Q: The target is the CxxH/CxxC protein from Shouchella clausii: MARLNCKCGELLTNSLSPNNIELVVYTDEEWDDIINQAEKIDPLSIPEPRYEVWRCPKCERIYVFKEGEDGPYKTYILEK

The starting nanobody, numbered sequentially along its chain, is: QVQLQESGGGLVQAGGSLRLSCVASGRTFRYRAMVWFRQAPGKERKFVAAIRRTYIEYAESVKGRFTISRDNAKNTVHLQMNSLKPEDTAVYYCHSRDSWKGIDYWGKGTQVTVSS

In silico complex, binder last:
Amino acid sequence: MARLNCKCGELLTNSLSPNNIELVVYTDEEWDDIINQAEKIDPLSIPEPRYEVWRCPKCERIYVFKEGEDGPYKTYILEK
Amino acid sequence: QVQLQESGGGLVQAGGSLRLSCVASGRTFRYRAMVWFRQAPGKERKFVAAIRRTYIEYAESVKGRFTISRDNAKNTVHLQMNSLKPEDTAVYYCHSRDSWKGIDYWGKGTQVTVSS
Repeated sequence: MARLNCKCGELLTNSLSPNNIELVVYTDEEWDDIINQAEKIDPLSIPEPRYEVWRCPKCERIYVFKEGEDGPYKTYILEK
Repeated sequence: QVQLQESGGGLVQAGGSLRLSCVASGRTFRYRAMVWFRQAPGKERKFVAAIRRTYIEYAESVKGRFTISRDNAKNTVHLQMNSLKPEDTAVYYCHSRDSWKGIDYWGKGTQVTVSS
């Protein structure tokens, strides 16, 4: 189980499936390749996302993780 | 480094039950398809069941008797095997694939033996 204390104070966890924290992100080229595999797509044939991406549902910060690292690799915030 | 470790095999009477576990390491485990295969002596490995997030598939020969599930908190996939038959006797392997590197990861296997 992974947890992250968002800078806004919200505790984020990915213990549930499905959840409202994790984003499934592909580039447009990756998505095009996936959807054009066949007339019907086998869900088991879909490649895993290259990046683990979380979004805080409270403050909308985006956290990007990298394999082998314990915390977020990059953090993005909504400017105002 | 991805590692897969199966456990829970053993000797059981026909009609009995066993619960297999596959513990995975690595951050990407939860996004990948996790697949159980089995191999009887002198035979090819055969698909048993797969889970990806909440999507599940079963081989027809085990449908209704086996249940695959995932415990994301423990990075573990389970295979609950009920109504076991002698035909289910095999080494059961846990499998995952890194789609981008094209690398297949296999556990060492766990023996299941169903006595008549």

A: Every structure and binding outcome here comes from computation rather than experiment.

Q: In the nanobody, CDR1's Arg30 contacts target Asn14 and forms a salt bridge with Glu22, while CDR3's Asp98 sits near the like charge of target Glu48. Can I order p.Arg30Asn/p.Asp98Leu without losing predicted binding?

A: Yes, predicted binding holds about steady, and the parent sequence stays. Asn30 hydrogen-bonds to target Glu22 and the Asn14 backbone. Leu98 removes a likely repulsion, but nanobody Arg32 loses its salt bridge to Glu48, so gains and losses may cancel.

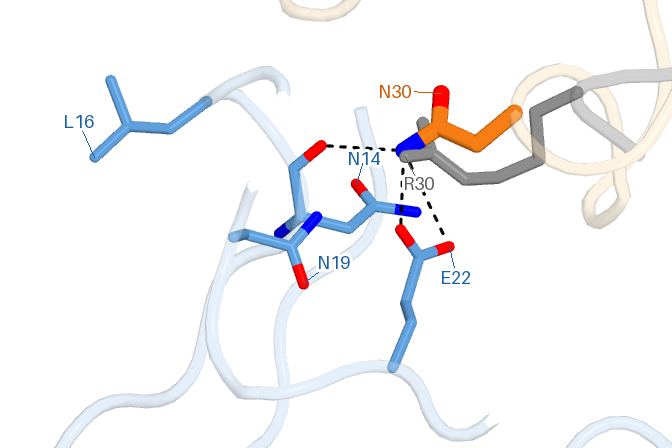
The p.Arg30Asn site near target Asn14 and Glu22, with the old side chain gray, the new one orange and target residues blue. Dashes in these pictures mark polar contacts in a single prediction; the discussion ignores those that don't recur across predictions.

Q: Nanobody Trp100 lies against target Glu30, Pro47, Glu48 and Arg50. Would p.Asp98Gly/p.Trp100Phe be expected to raise or lower binding?

A: Lower it sharply, the prediction suggests. No reliable pose emerges. The smaller ring may cover too little surface, or glycine may loosen CDR3.

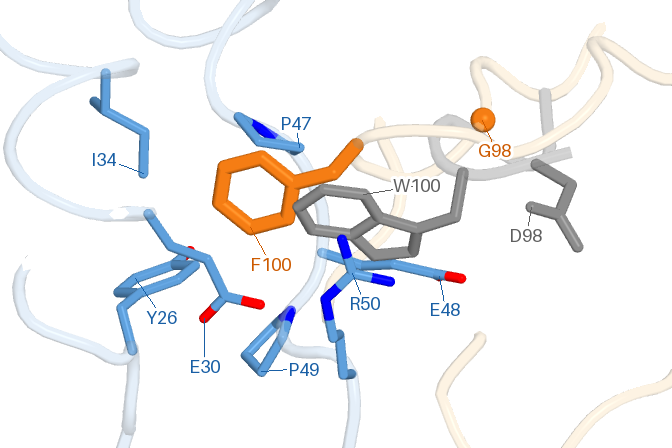
The p.Asp98Gly/p.Trp100Phe sites with target Glu30, Pro47, Glu48 and Arg50.

Q: Nanobody Arg32 pairs with target Glu48, and Ala50 in CDR2 touches target Leu44. Is p.Arg32Leu/p.Ala50Leu better, worse or the same?

A: Far worse in the prediction, with no dependable placement. Leucine cannot replace the salt bridge, and a larger residue at 50 may crowd the interface.

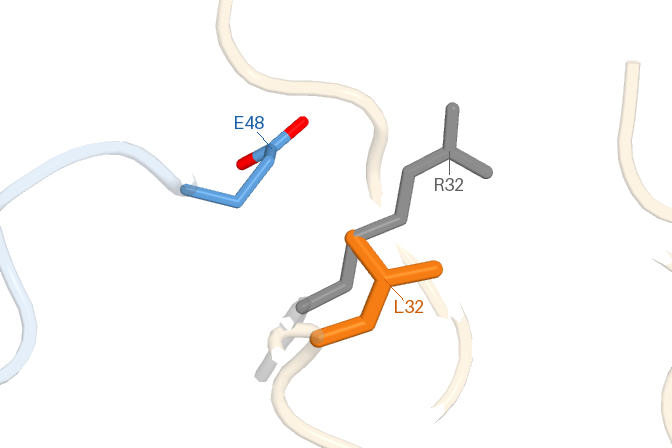
The p.Arg32Leu site with target Glu48.

Q: Nanobody Arg97 only grazes target Glu48, the acid near Asp98. Does p.Arg97Tyr/p.Asp98Gly reduce predicted affinity?

A: Yes, predicted affinity falls steeply, and the pose is uncertain. Both designs containing Gly98 fare badly, which suggests unhelpful loop flexibility, though neither isolates that mutation.

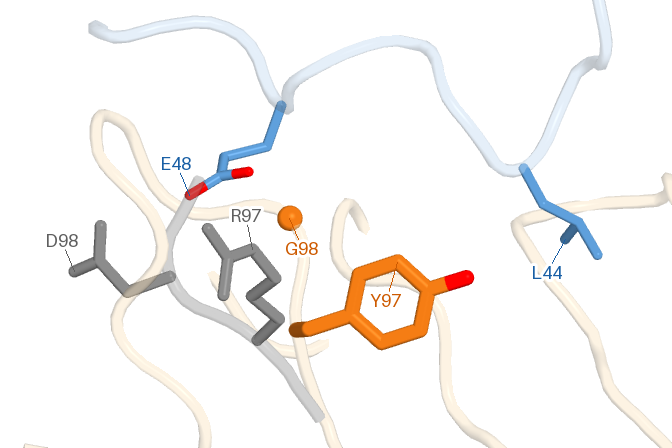
The p.Arg97Tyr/p.Asp98Gly design laid onto the parent's pose, with target Leu44 and Glu48.

Q: Nanobody Ala33 brushes target Leu44, while Ser99 rests on target Pro47 and makes two kinds of hydrogen bond to Glu48. Does p.Ala33Val/p.Ser99Trp leave modelled binding unchanged?

A: No, computed binding goes down. Val33 packs against Leu44, and Trp99 keeps the Pro47 contact and backbone bond. The serine's side-chain bond to Glu48 is gone, however, and may matter more than added bulk.

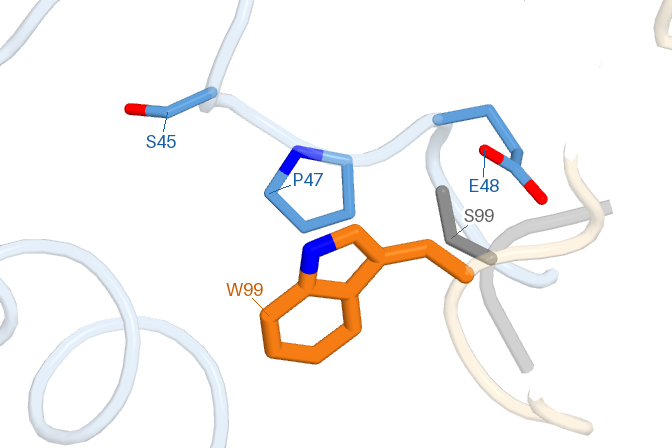
The p.Ser99Trp site with target Pro47 and Glu48.

Q: Nanobody Tyr31 hydrogen-bonds to target Glu22 and Glu52 and touches Pro49; Trp100 spans target Glu30, Pro47, Glu48 and Arg50. Can I order p.Tyr31Lys/p.Trp100Tyr without expecting a loss?

A: Yes, modelled binding is about the same, so the parent sequence stays. Lys31 retains only Pro49, suggesting the tyrosine's hydrogen bonds are dispensable. Tyr100 loses Glu30 but keeps the other contacts, including a bond to the Glu48 backbone.

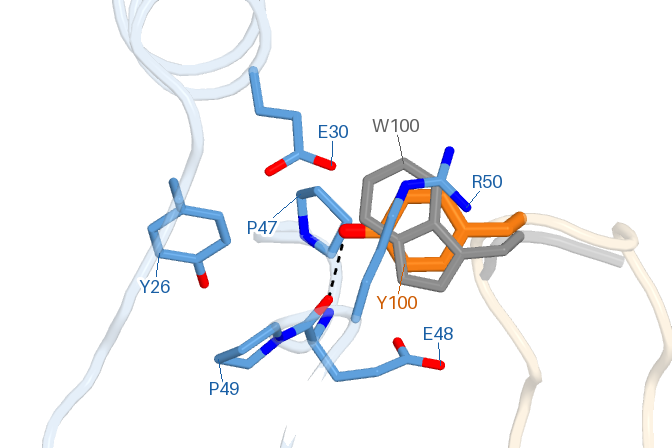
The p.Trp100Tyr site with target Glu30, Pro47, Glu48 and Arg50.

Q: CDR2's Thr54 skims target Ser17 and Pro18, and Ser99 bonds to target Glu48. Is p.Thr54Phe/p.Ser99His predicted to raise or lower binding?

A: Lower it, by the prediction. Phe54 settles against Ser17 and Pro18, but His99 loses both bonds to Glu48, and nanobody Arg53 loses its salt bridge to target Glu22. Again, a small hydroxyl seems to suit position 99.

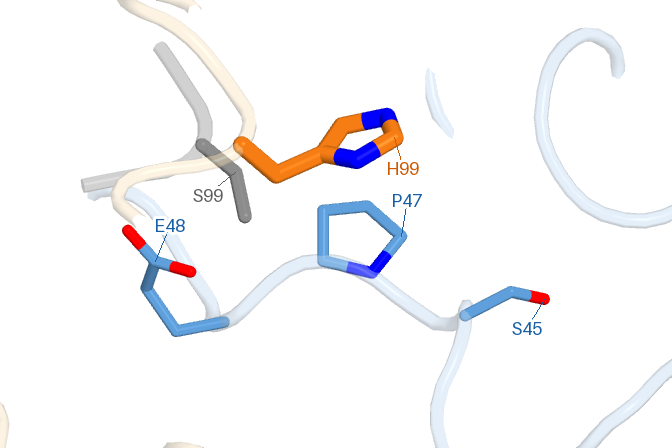
The p.Ser99His site with target Pro47 and Glu48.

Q: Nanobody Arg97 and Ser99 meet target Glu48, one faintly and one through hydrogen bonds. Is p.Arg97Leu/p.Ser99Asp better, worse or the same?

A: Much worse as modelled, with no trustworthy pose. Removing a positive charge and adding a negative one beside Glu48 plausibly creates repulsion.

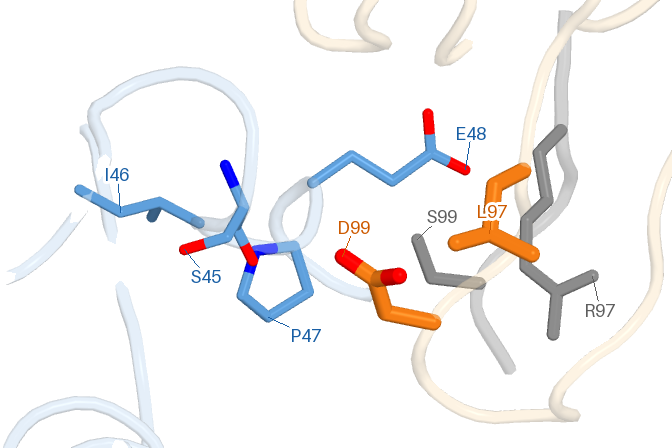
The p.Arg97Leu/p.Ser99Asp sites with target Pro47 and Glu48.

Q: Nanobody Tyr31 contacts target Glu22, Pro49 and Glu52. CDR2's Glu57 touches target Leu44 and sits near Asp42, another acid. Does p.Tyr31Leu/p.Glu57Arg reduce computed affinity?

A: No, predicted affinity increases, and this becomes the parent sequence. Arg57 forms a salt bridge with Asp42 while still touching Leu44, and Leu31 packs against target Glu48 and Glu52. Turning repulsion into attraction is an appealing explanation, but the mutations share the credit.

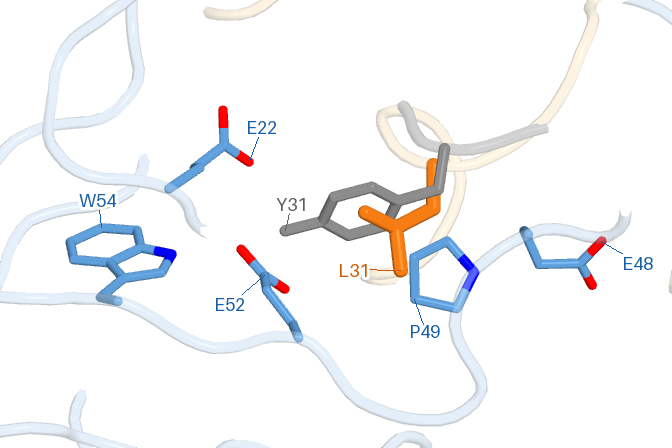
The p.Tyr31Leu site with target Glu22, Glu48, Pro49 and Glu52.

Q: CDR1's Arg27 forms a salt bridge with target Glu52 and contacts Phe65 and Glu67. CDR2's Tyr55 covers target Pro43 and Leu44. Does p.Arg27Glu/p.Tyr55Asp leave computed binding unchanged?

A: No, predicted binding drops heavily, and no convincing pose remains. Glu27 would face acids, and Asp55 would put a charge on a hydrophobic patch; either could be costly.

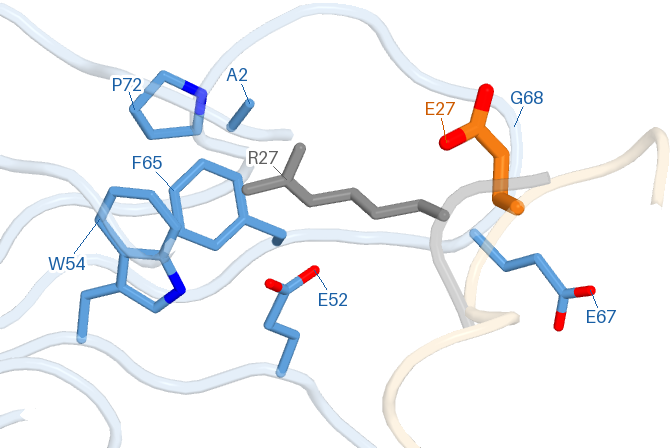
The p.Arg27Glu site with target Glu52, Phe65 and Glu67.

Q: With nanobody Arg27 paired to target Glu52 and Asp98 near target Glu48, can I order p.Arg27Tyr/p.Asp98Lys without expecting a loss?

A: No, binding is expected to drop a long way. The pose shifts, Tyr27 finds no stable contact, and Lys98 touches target Glu67 instead of pairing with Glu48. Losing Arg27 may remove an anchor.

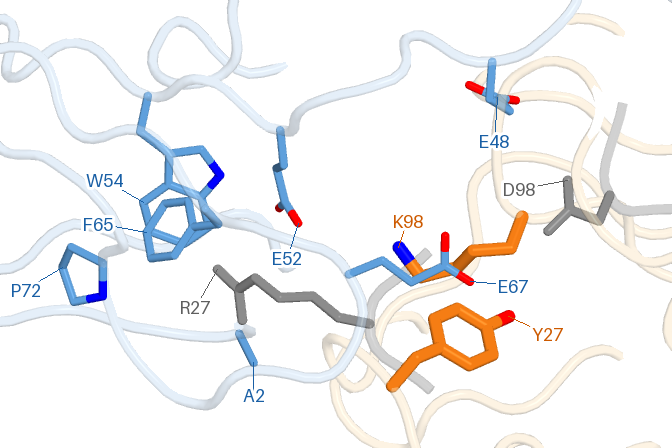
The p.Arg27Tyr/p.Asp98Lys sites with target Glu48, Glu52, Phe65 and Glu67.

Q: In this parent sequence, Arg30 pairs with target Glu22 and Thr54 rests on target Ser17. Would p.Arg30Leu/p.Thr54Leu be expected to raise or lower binding?

A: Lower it, as modelled. Leu30 touches target Asn14 but cannot make the salt bridge, and Leu54 hardly reaches Ser17 or Pro18. Hydrophobic replacements seem to offer little at this largely polar edge.

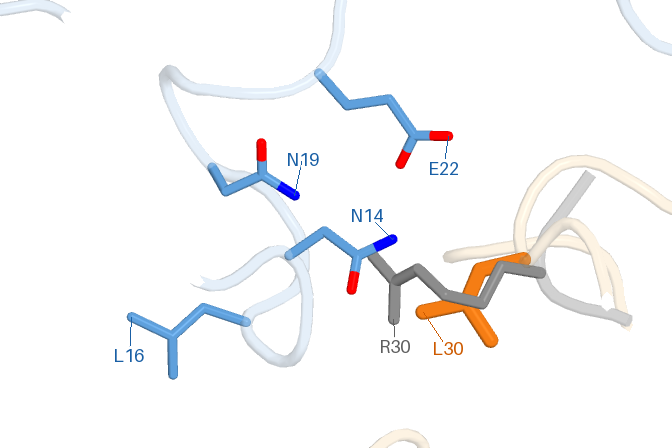
The p.Arg30Leu site with target Asn14 and Glu22.

Q: Nanobody Arg30 holds target Glu22, and Tyr55 lies over target Pro43 and Leu44. Is p.Arg30Asn/p.Tyr55Thr better, worse or the same?

A: Worse, as computed. Asn30 hydrogen-bonds to Glu22, but Thr55 reaches only Leu44, and nanobody Arg52 loses its bond to the Pro43 backbone. Asn30 appeared in a neutral design earlier, so suspicion leans toward the lost ring, although the parent sequence differs.

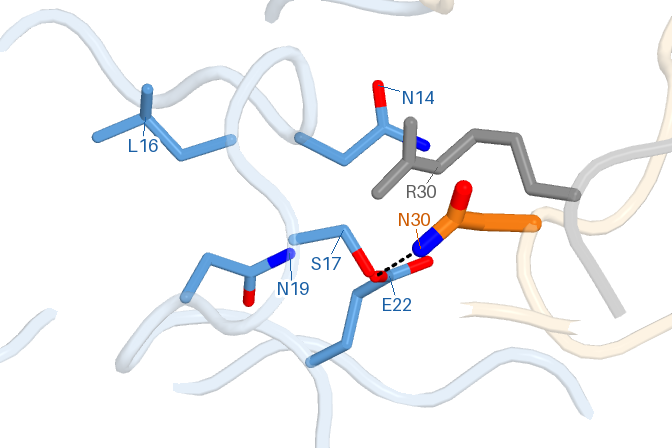
The p.Arg30Asn site with target Asn14, Ser17 and Glu22.

Q: Nanobody Arg27 engages target Glu52, Phe65 and Glu67, and Ala50 meets target Leu44. Does p.Arg27Asn/p.Ala50Val reduce predicted affinity?

A: Yes, modelled affinity decreases. Val50 still touches Leu44, but Asn27 only brushes target Glu67 and Gly68. The pose moves, and nanobody Arg32 loses its bridge to target Glu48. Asparagine probably lacks the reach and charge that position 27 uses.

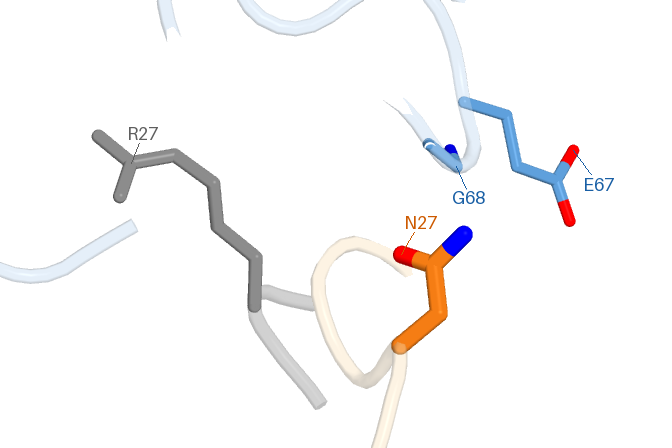
The p.Arg27Asn site with target Glu67 and Gly68, the old binder laid onto the new pose.

Q: Nanobody Arg30 and Arg57 form salt bridges with target Glu22 and Asp42, respectively. Does p.Arg30Tyr/p.Arg57Tyr leave modelled binding unchanged?

A: No, predicted binding goes down. Tyr30 touches Glu22 and hydrogen-bonds to target Ser17, while Tyr57 makes no lasting contact. Those interactions apparently cannot replace two charge pairs.

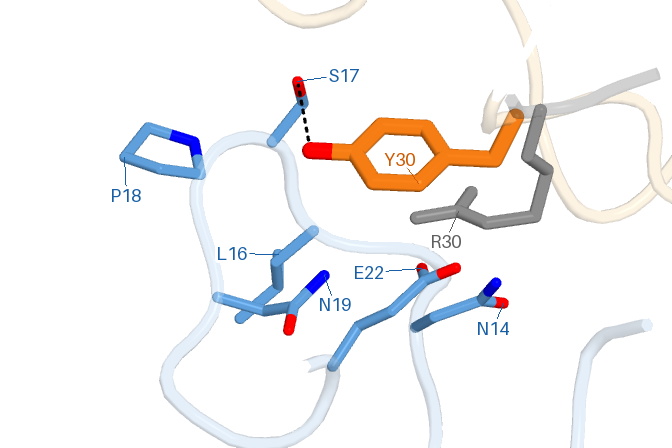
The p.Arg30Tyr site with target Asn14, Ser17 and Glu22.

Q: CDR1's Gly26 grazes target Glu67. CDR2's Arg52 hydrogen-bonds to the backbone of target Pro43, Ile46 and Pro47. Can I order p.Gly26Asn/p.Arg52Phe without expecting a loss?

A: Yes, binding is predicted to improve, and this becomes the parent sequence. Phe52 packs against target Pro43, Leu44, Ile46 and Glu48, and Asn26 meets target Gly68. Nanobody Arg27 and Thr28 also gain bonds to the backbone of target Asp70 and Gly68, respectively. A ring may suit the mostly hydrophobic patch better than arginine, but the added CDR1 contacts could matter as much.

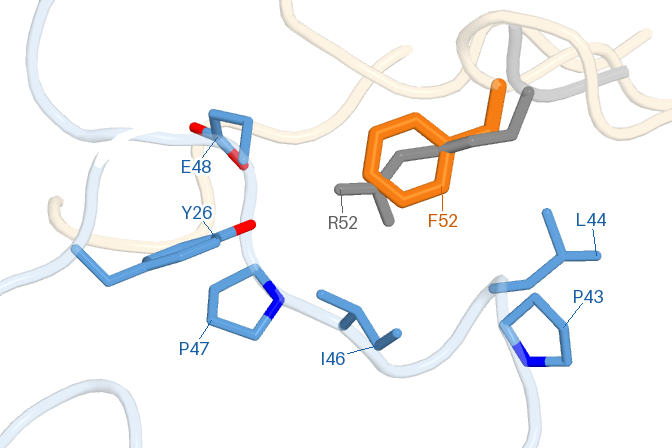
The p.Arg52Phe site with target Pro43, Leu44, Ile46 and Glu48.

Q: Nanobody Arg27 now contacts target Met1, Glu52, Phe65, Glu69 and Asp70, while Asp98 sits near target Glu48 and Glu67. Is p.Arg27Ile/p.Asp98Ser predicted to raise or lower binding?

A: Lower it, the prediction says. Ser98 gains a hydrogen bond to Glu48, but Ile27 scarcely touches Glu67, and nanobody Asn26 and Thr28 lose target Gly68. Relieving repulsion seems insufficient to offset CDR1's lost grip.

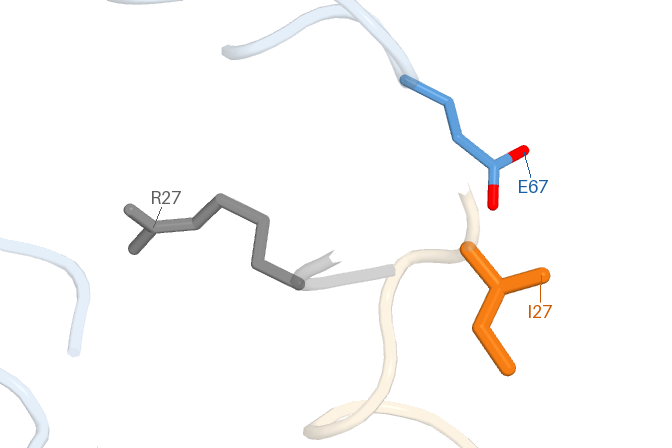
The p.Arg27Ile site with target Glu67, the old binder laid onto the new pose.

Q: Nanobody Tyr55 covers target Pro43 and Leu44, and CDR3's Lys101 pairs with target Glu67. Is p.Tyr55Leu/p.Lys101Arg better, worse or the same?

A: Far worse, as modelled. Both new residues keep those partners, though nanobody Phe52 loses target Ile46 and Glu48, and Leu31 also loses Glu48. Tyr55 may help seat its neighbor Phe52, but the contacts do not fully explain so large a drop.

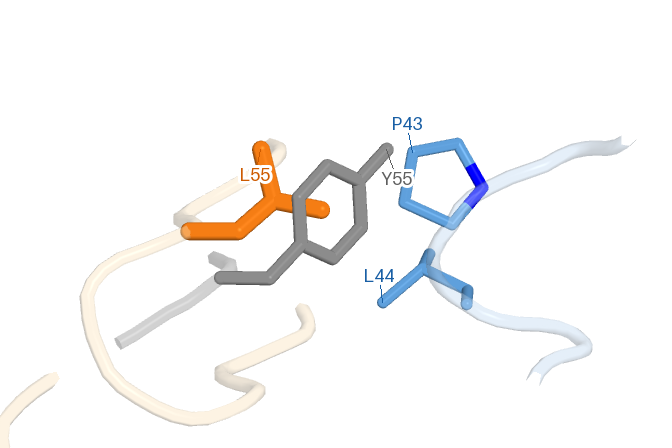
The p.Tyr55Leu site with target Pro43 and Leu44.

Q: Which design is best overall?

A: The one carrying p.Gly26Asn/p.Tyr31Leu/p.Arg52Phe/p.Glu57Arg. It is predicted to bind far better than the start, with moderate confidence in the modelled interface.

Its sequence is: QVQLQESGGGLVQAGGSLRLSCVASNRTFRLRAMVWFRQAPGKERKFVAAIFRTYIRYAESVKGRFTISRDNAKNTVHLQMNSLKPEDTAVYYCHSRDSWKGIDYWGKGTQVTVSS

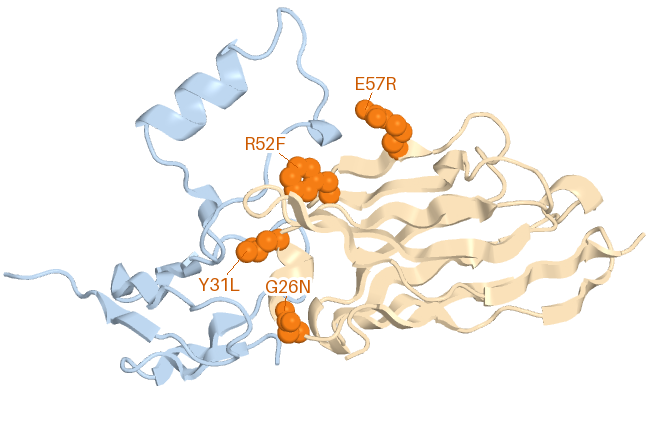
The whole final complex, with the target pale blue, the binder pale orange and the side chains that differ from the start as orange spheres.

Q: What does this target want from a binder?

A: The predictions favor positive charges facing its acids: nanobody Arg27 at target Glu52, Arg32 at Glu48 and Glu67, Arg57 at Asp42, and Lys101 at Glu67. They also favor aromatic rings at nanobody positions 52 and 55 over target Pro43 and Leu44, with a small Ala50 alongside.

In CDR3, they favor Ser99 hydrogen-bonding to target Glu48 and a large aromatic at 100 against target Pro47 and Arg50, with tyrosine apparently tolerated. In CDR1, Asn26 and Leu31 accompany the computed gains.

They argue against replacing Arg27, Ser99 or Tyr55, adding acids near the target's own, enlarging position 50 or 54, and putting glycine at 98. Because every design changes two residues at once, each single-position preference remains an inference.